# Fitting a nanobody to a mixed surface on a monooxygenase

A protein surface that mixes aromatic rings with charged and polar groups poses a chemical problem: a binder has to cover the nonpolar parts while giving partners to any polar groups it takes out of water. The site studied here, on an antibiotic biosynthesis monooxygenase from an Anaerolineales bacterium, was such a surface. Every structure was predicted and every binding outcome inferred from those models, with nothing measured.

Target sequence, possibly a single domain of the protein: MYGTIAKVTAQPDKIEALRALAARLELAPGQIARYVYRMDANPQEYMLVAVFENRAAYQANATSPAQHKRFMELRSLLTADPEWHDGDIVDSQVQ

Starting nanobody (VHH): QVQLVESGGGLVQPGGSLRLSCAASGFTFSEYVMGWFRQDPGKEREFVAALSWDGSTAAYADSVKGRFTISRDNAKNTLYLQMNNPKPEDTAVYYCARGPPGNPYRRREYYPYWGQGTQVTVSS

Predicted starting complex, target first:
Amino acid sequence: MYGTIAKVTAQPDKIEALRALAARLELAPGQIARYVYRMDANPQEYMLVAVFENRAAYQANATSPAQHKRFMELRSLLTADPEWHDGDIVDSQVQ
Amino acid sequence: QVQLVESGGGLVQPGGSLRLSCAASGFTFSEYVMGWFRQDPGKEREFVAALSWDGSTAAYADSVKGRFTISRDNAKNTLYLQMNNPKPEDTAVYYCARGPPGNPYRRREYYPYWGQGTQVTVSS
Repeated sequence: MYGTIAKVTAQPDKIEALRALAARLELAPGQIARYVYRMDANPQEYMLVAVFENRAAYQANATSPAQHKRFMELRSLLTADPEWHDGDIVDSQVQ
Repeated sequence: QVQLVESGGGLVQPGGSLRLSCAASGFTFSEYVMGWFRQDPGKEREFVAALSWDGSTAAYADSVKGRFTISRDNAKNTLYLQMNNPKPEDTAVYYCARGPPGNPYRRREYYPYWGQGTQVTVSS
């Protein structure tokens, strides 16, 4: 499995819009899971966790027109570019 | 149609400087991450630098940090690479590449569109 952990900071007046965007987005092809953390230390900061089957599925989504549209919508709600942390998922356990 | 045209390559002395330019057309330049890669003969293209759509976030290969600066002028649809203090190992063909809109990815597989390249030669 492969994915990213992205820190994003919502504009103060766009927090509800960010949460609404997250709630309506479906998983992309080859995406296994998505987790959206609202950080305890700063409620405008969110960690967006994306989990894909493999690096190839992650790359295919990253270069897709559908992801382009999704990112343009997300970017409009943020104070700055996301901080991206891409990597292999070397251990996981789910029930 | 997407076009990327590099220019500004040539011969440079070690410790000198050179600025590469990439003229972009056929797409909305300000929506995309842009990157610079380089290639030695017989090797795969290697990452040099990438820059977010508004120029606020840059990623650099460790080998060029502190020496090279990536920048863009969205009004002119142009990407730049300022090469300060170049070394003989920086000799390569330099390519401009268009990435996705968000992440300044370091891997060439995220960049579907490429220019023809410009040769940079650092004399020893």

Numbering is sequential along each chain and follows no antibody scheme. The target's helices presented Y58, Q59, A62, T63, H68, F71, M72 and R75, with W84 and D86 on a strand and D81 in a loop. Below, residues belong to the nanobody unless marked as the target's. Each mutant was made from and compared with the parent, meaning the best design up to that point.

## CDR3 and CDR2 around the target's strand and loop

The first mutant changed N to H at position 103 in CDR3, where the asparagine lay against target W84 and hydrogen-bonded to target D86. Predicted binding was greatly improved. Histidine kept both interactions and also rested against target D86, while the backbone of G102 gained a hydrogen bond to target W84. A flat ring that can donate a hydrogen bond probably suited this pairing of an indole and a carboxylate. The mutant became the parent.

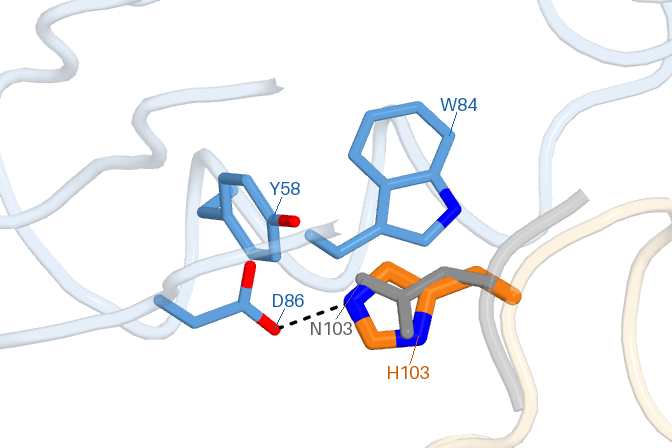
N to H at position 103 beside target Y58, W84 and D86, with the old side chain gray, the new one orange and target residues blue, as in all close-ups. In every panel, a dashed line is a polar contact in that particular model; the text follows the consensus of the predictions, so the two can differ.

Three CDR3 substitutions came together next: P to S at position 101, P to R at position 104 and E to H at position 109. P101 sat against target H68 and F71, while P104 only grazed target W84, and E109 brushed target Q59 and T63. The result was a large predicted loss, and the complex could not be modelled reliably. Removing two prolines may have loosened the loop, though no single substitution could be blamed.

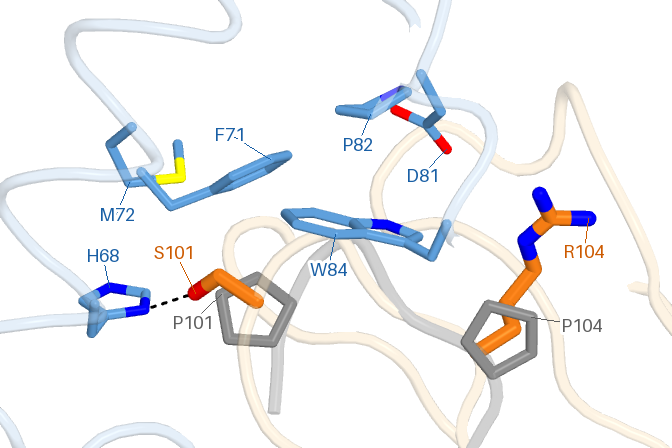
P to S at position 101 and P to R at position 104, near target H68, F71 and W84.

Another mutant paired S to G at position 56 in CDR2 with R to D at position 107 in CDR3. The serine had marginal contact with target D81, and the arginine lay near the like charge of target R55. Predicted binding was essentially unchanged, so the parent stayed. D107 formed a salt bridge with target R55, G56 made no lasting contact, and T57 gained a hydrogen bond to target D81. The new interactions may have been worth little, or been offset by the flexibility of glycine.

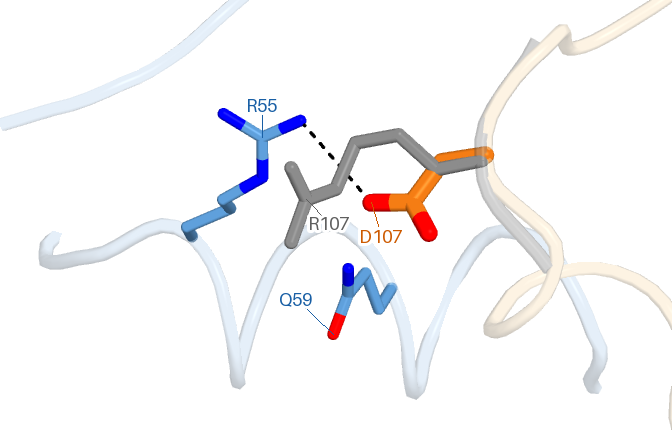
R to D at position 107, with target R55 and Q59.

H to I at position 103 replaced the ring that touched target W84 and hydrogen-bonded to target D86. This was computed to be strongly unfavorable, and no dependable binding pose emerged. Unlike asparagine and histidine, isoleucine has no polar group to offer a carboxylate, which probably mattered here.

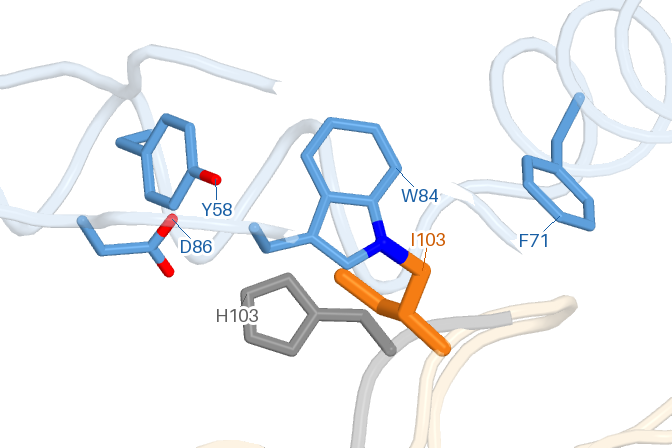
H to I at position 103, among target Y58, F71, W84 and D86.

W to R at position 53 and S to T at position 56, both in CDR2, were combined with G to Y at position 102. W53 hydrogen-bonded to target D81, S56 skimmed the same residue, and the G102 backbone bonded to target W84. Predicted binding was much weaker. R53 made a salt bridge with target D81 but approached the positive target R75, and T56 had no steady partner. Y102 kept the backbone bond, touched target A62, Q67, F71 and W84, and hydrogen-bonded to the backbone of target A62. Charge repulsion or strain from replacing glycine may have outweighed these additions.

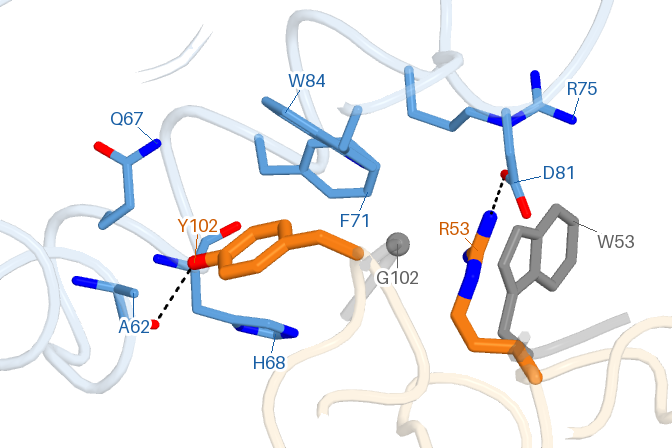
G to Y at position 102 and W to R at position 53, with target A62, F71, R75, D81 and W84.

## CDR3 and CDR1 on the helical face

Y to M at position 105 changed a CDR3 residue that lay against target Y58 and A62 and hydrogen-bonded to the former. A large predicted loss followed, with no well-defined complex. Methionine is hydrophobic, but its flexible chain was probably a poor stand-in for a flat ring.

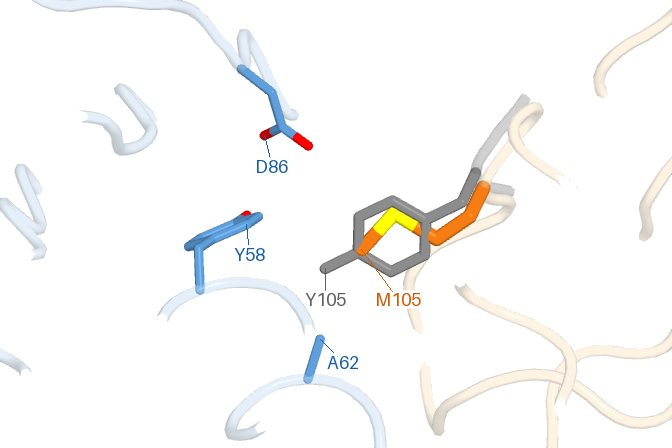
Y to M at position 105, beside target Y58, A62 and D86.

P to D at position 101 put an acid where proline had met target H68 and F71. Predicted binding was sharply reduced, and the nanobody could not be placed with confidence. A likely reason was the cost of stripping water from a carboxylate beside a phenyl ring.

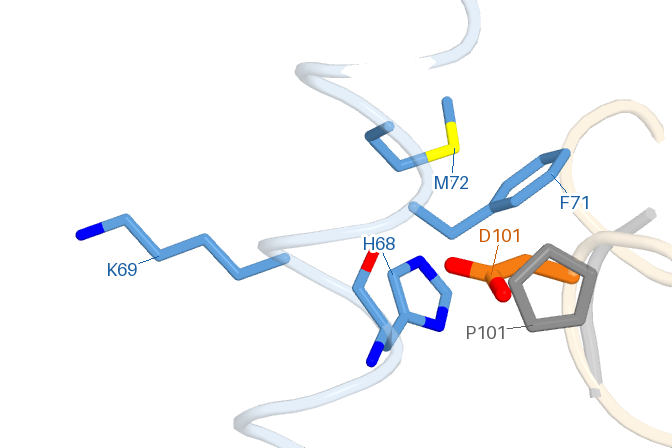
P to D at position 101, laid onto the parent's pose, with target H68, K69, F71 and M72.

Y to S at position 105 kept a hydroxyl but removed the ring that had covered target Y58 and A62. The substitution was computed to be highly unfavorable and left the pose uncertain. Serine was presumably too short either to fill the space or to put its hydroxyl where tyrosine's had been.

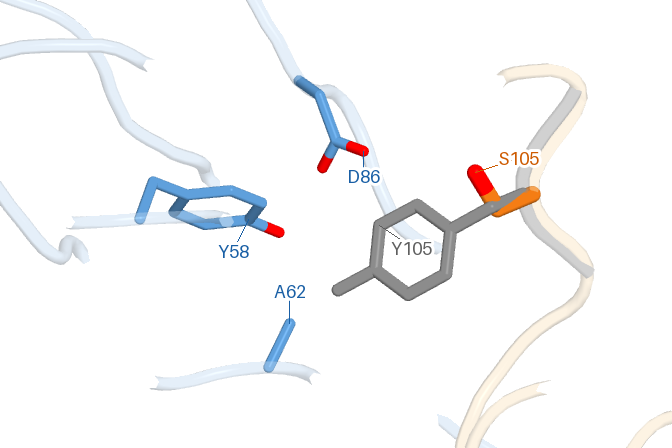
Y to S at position 105, overlaid on the parent's pose, with target Y58, A62 and D86.

Two other tyrosines changed together, Y to H at position 32 in CDR1 and Y to S at position 110 in CDR3. Y32 leaned on target H68, and Y110 spread across target Y58, Q59 and A62. Predicted binding was far weaker, with no reliable arrangement of the two chains. Losing the broad surface of Y110 was a plausible cause, but its effect was not separated from that of position 32.

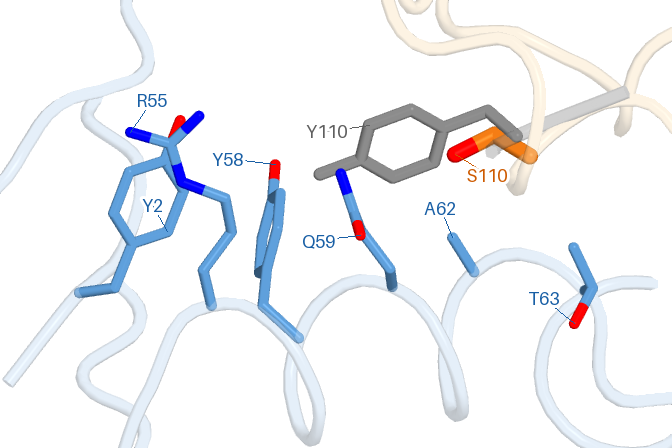
Y to S at position 110, facing target Y58, Q59, A62 and T63.

The next mutant carried E to L at position 31, Y to T at position 32 and G to W at position 102. In the parent, E31 hydrogen-bonded to target H68 and touched target M72, Y32 rested on target H68, and G102 bonded to target W84 through its backbone. The combination brought a large predicted loss and no trustworthy pose. It may have disrupted the CDR1 contacts, crowded CDR3, or both.

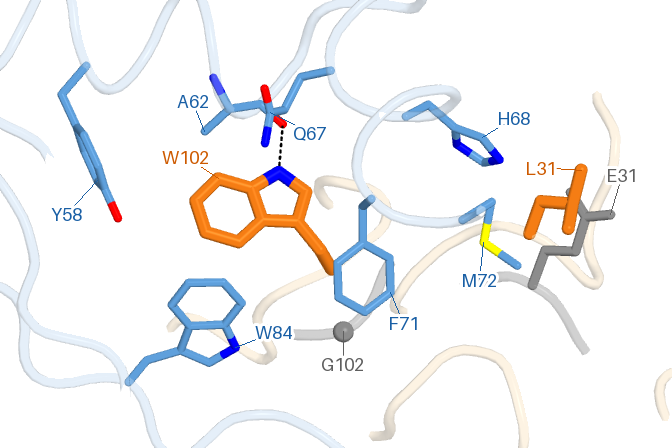
G to W at position 102 and E to L at position 31, with target H68, F71, M72 and W84.

## The center and rim of the interface

Within CDR3, P to A at position 101 was joined by R to E at position 107 and P to I at position 112. P101 contacted target H68 and F71, R107 sat near the positive target R55, and P112 had no regular contact. Predicted binding was improved, and all three substitutions passed into the new parent. A101 still met target F71, I112 lightly touched target T63, and E107 had no steady partner. Relief of charge repulsion may have contributed, although the earlier mutant with an acid at 107 had shown no predicted gain, so the credit could not be assigned.

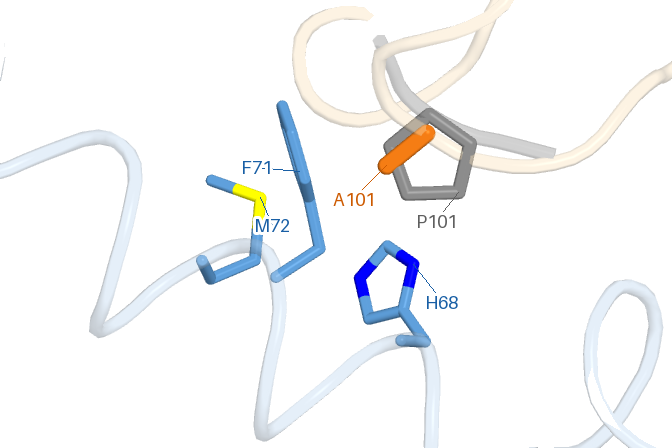
P to A at position 101, next to target H68, F71 and M72.

W to H at position 53 was then combined with P to I at position 104. The tryptophan lay along target R75 and hydrogen-bonded to target D81, whereas the proline made no consistent contact in this parent. The pair was computed to be favorable and was carried forward. H53 only grazed target R75 and D81, and I104 found no lasting contact. Y32 gained a hydrogen bond to target H68, and D54 no longer sat near the like charge of target D81, but P100 lost its packing against target A62, as did H103 against target D86. A small resettling of the interface may have helped, since the new side chains' own contacts did not explain the result.

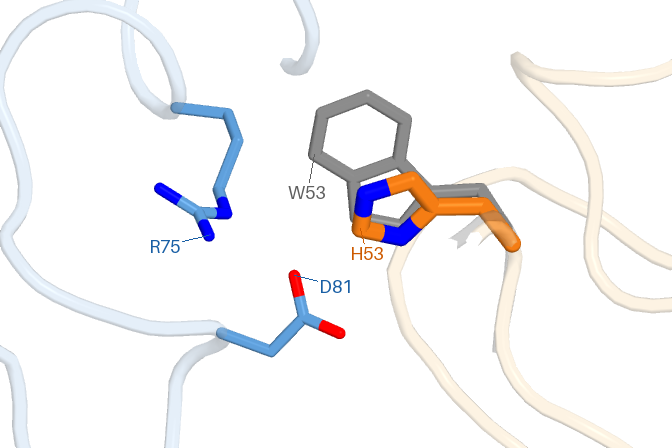
W to H at position 53, with target R75 and D81.

## Around the target's aromatic rings

Three neighbors changed at once: A to I at position 101, G to Y at position 102 and H to M at position 103. A101 touched target F71, G102 and H103 both engaged target W84, and H103 hydrogen-bonded to target D86. Predicted binding was greatly reduced, and no convincing complex was obtained. Added bulk and the loss of a polar partner for target D86 were both possible causes.

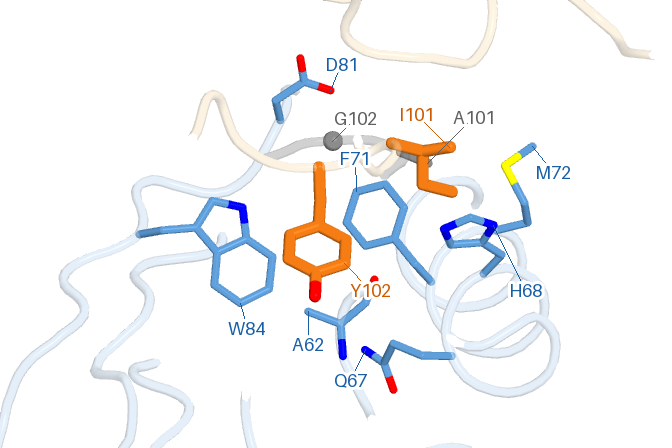
G to Y at position 102 and A to I at position 101, near target H68, F71 and W84.

A further mutant combined Y to S at position 32, H to R at position 103 and Y to S at position 105. The old residues hydrogen-bonded to target H68, D86 and Y58, respectively, and their rings lay against target H68, W84 and Y58. The predicted loss was large. R103 formed a salt bridge with target D86, hydrogen-bonded to target Y58 and touched target W84, and E107 paired with target R55. Neither serine held a contact, however, suggesting that new charge pairs could not make up for the missing rings.

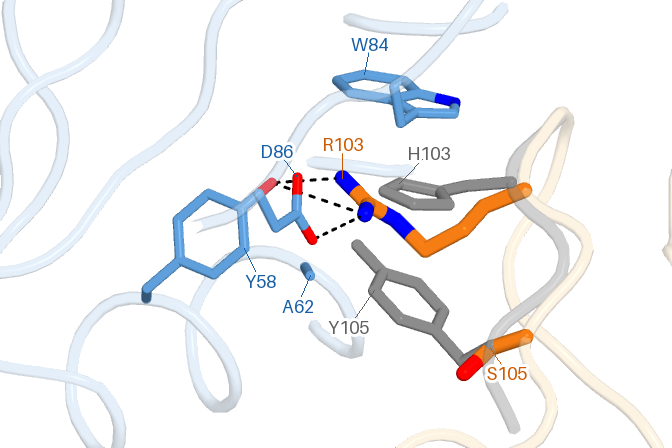
H to R at position 103 and Y to S at position 105, with target Y58, A62, W84 and D86.

Y to F at position 32 came with G to F at position 102. Y32 had touched and hydrogen-bonded to target H68, and G102 had its backbone bond to target W84. Predicted binding was weaker. F32 stayed against target H68 without the hydrogen bond. F102 kept the backbone bond and reached target F71, M72 and R75, while A101 lost contact with target F71. Either the missing hydroxyl or displacement by the new ring could have been responsible.

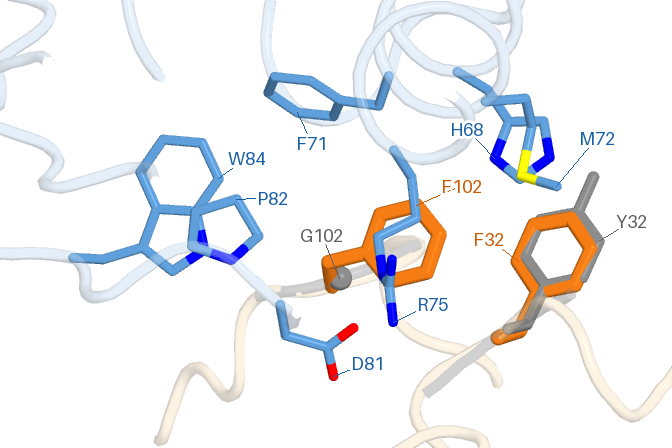
G to F at position 102 and Y to F at position 32, with target H68, F71, M72, R75 and W84.

Y to F at position 105 removed only the hydroxyl from a residue that both touched and hydrogen-bonded to target Y58. Predicted binding stayed about the same, and the parent was retained. F105 lay against target Y58 and A62. Read alongside the methionine and serine mutants, this suggested that the ring mattered much more than the hydrogen bond.

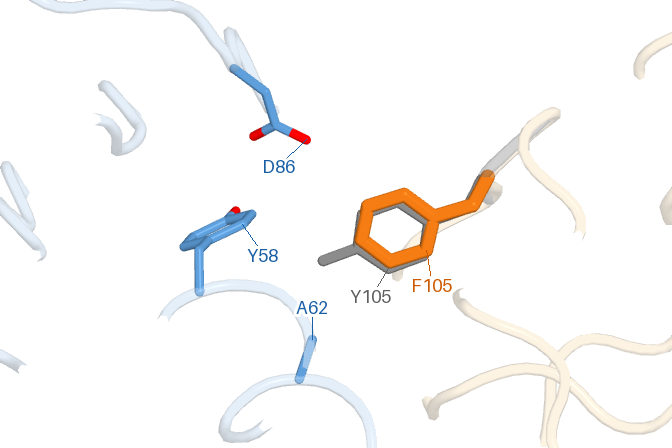
Y to F at position 105, beside target Y58, A62 and D86.

A to W at position 101 enlarged the side chain that met target F71. This was computed to be strongly unfavorable. The tryptophan contacted target Q67, H68 and F71, and D54 again lay near the like charge of target D81. Making room for the indole may have shifted the nanobody into a poorer overall fit.

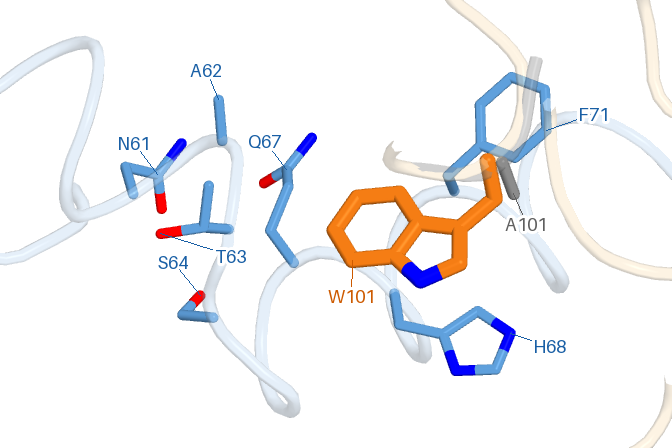
A to W at position 101, with target Q67, H68 and F71.

## What the site asked of a binder

The best design carried W to H at position 53, P to A at position 101, N to H at position 103, P to I at position 104, R to E at position 107 and P to I at position 112. Its predicted binding was far stronger than that of the starting nanobody, and its interface was modelled with confidence.

Final sequence: QVQLVESGGGLVQPGGSLRLSCAASGFTFSEYVMGWFRQDPGKEREFVAALSHDGSTAAYADSVKGRFTISRDNAKNTLYLQMNNPKPEDTAVYYCARGPAGHIYREREYYIYWGQGTQVTVSS

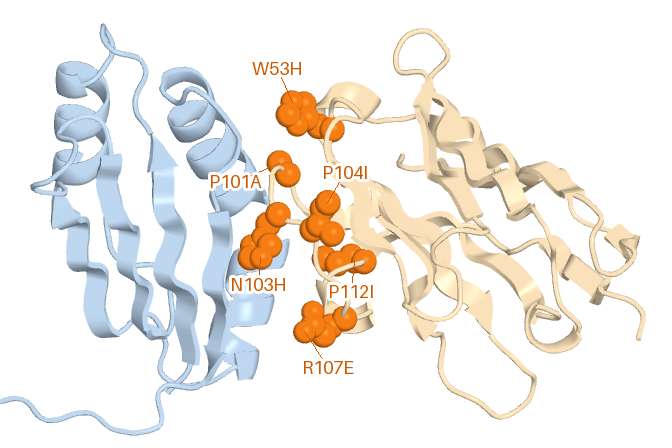
The whole final complex, with the target pale blue, the nanobody pale orange and the side chains that differ from the start shown as orange spheres.

The predictions favored an interface carried by CDR3 and supported by CDR1. Histidine at 103, a polar ring facing target W84 and D86, was the only substitution to give a predicted gain on its own. Beside it, the models preferred a compact nonpolar residue at 101 against target F71, and glycine at 102, although that glycine was only ever replaced by aromatics and alongside other changes. On the helical face they favored an aromatic ring at 105, either tyrosine or phenylalanine. The best design also kept Y110 over target Y58, Q59 and A62, and E31 and Y32 hydrogen-bonded to target H68, though none of these three nanobody residues was tested alone.

The predictions argued against an acid or a bulky ring at 101, an aliphatic side chain at 103, and loss of the ring at 105. Extra contacts and new salt bridges were no guarantee of a predicted gain, and the designs that advanced all kept the small residues at 101 and 102 together with the rings around them.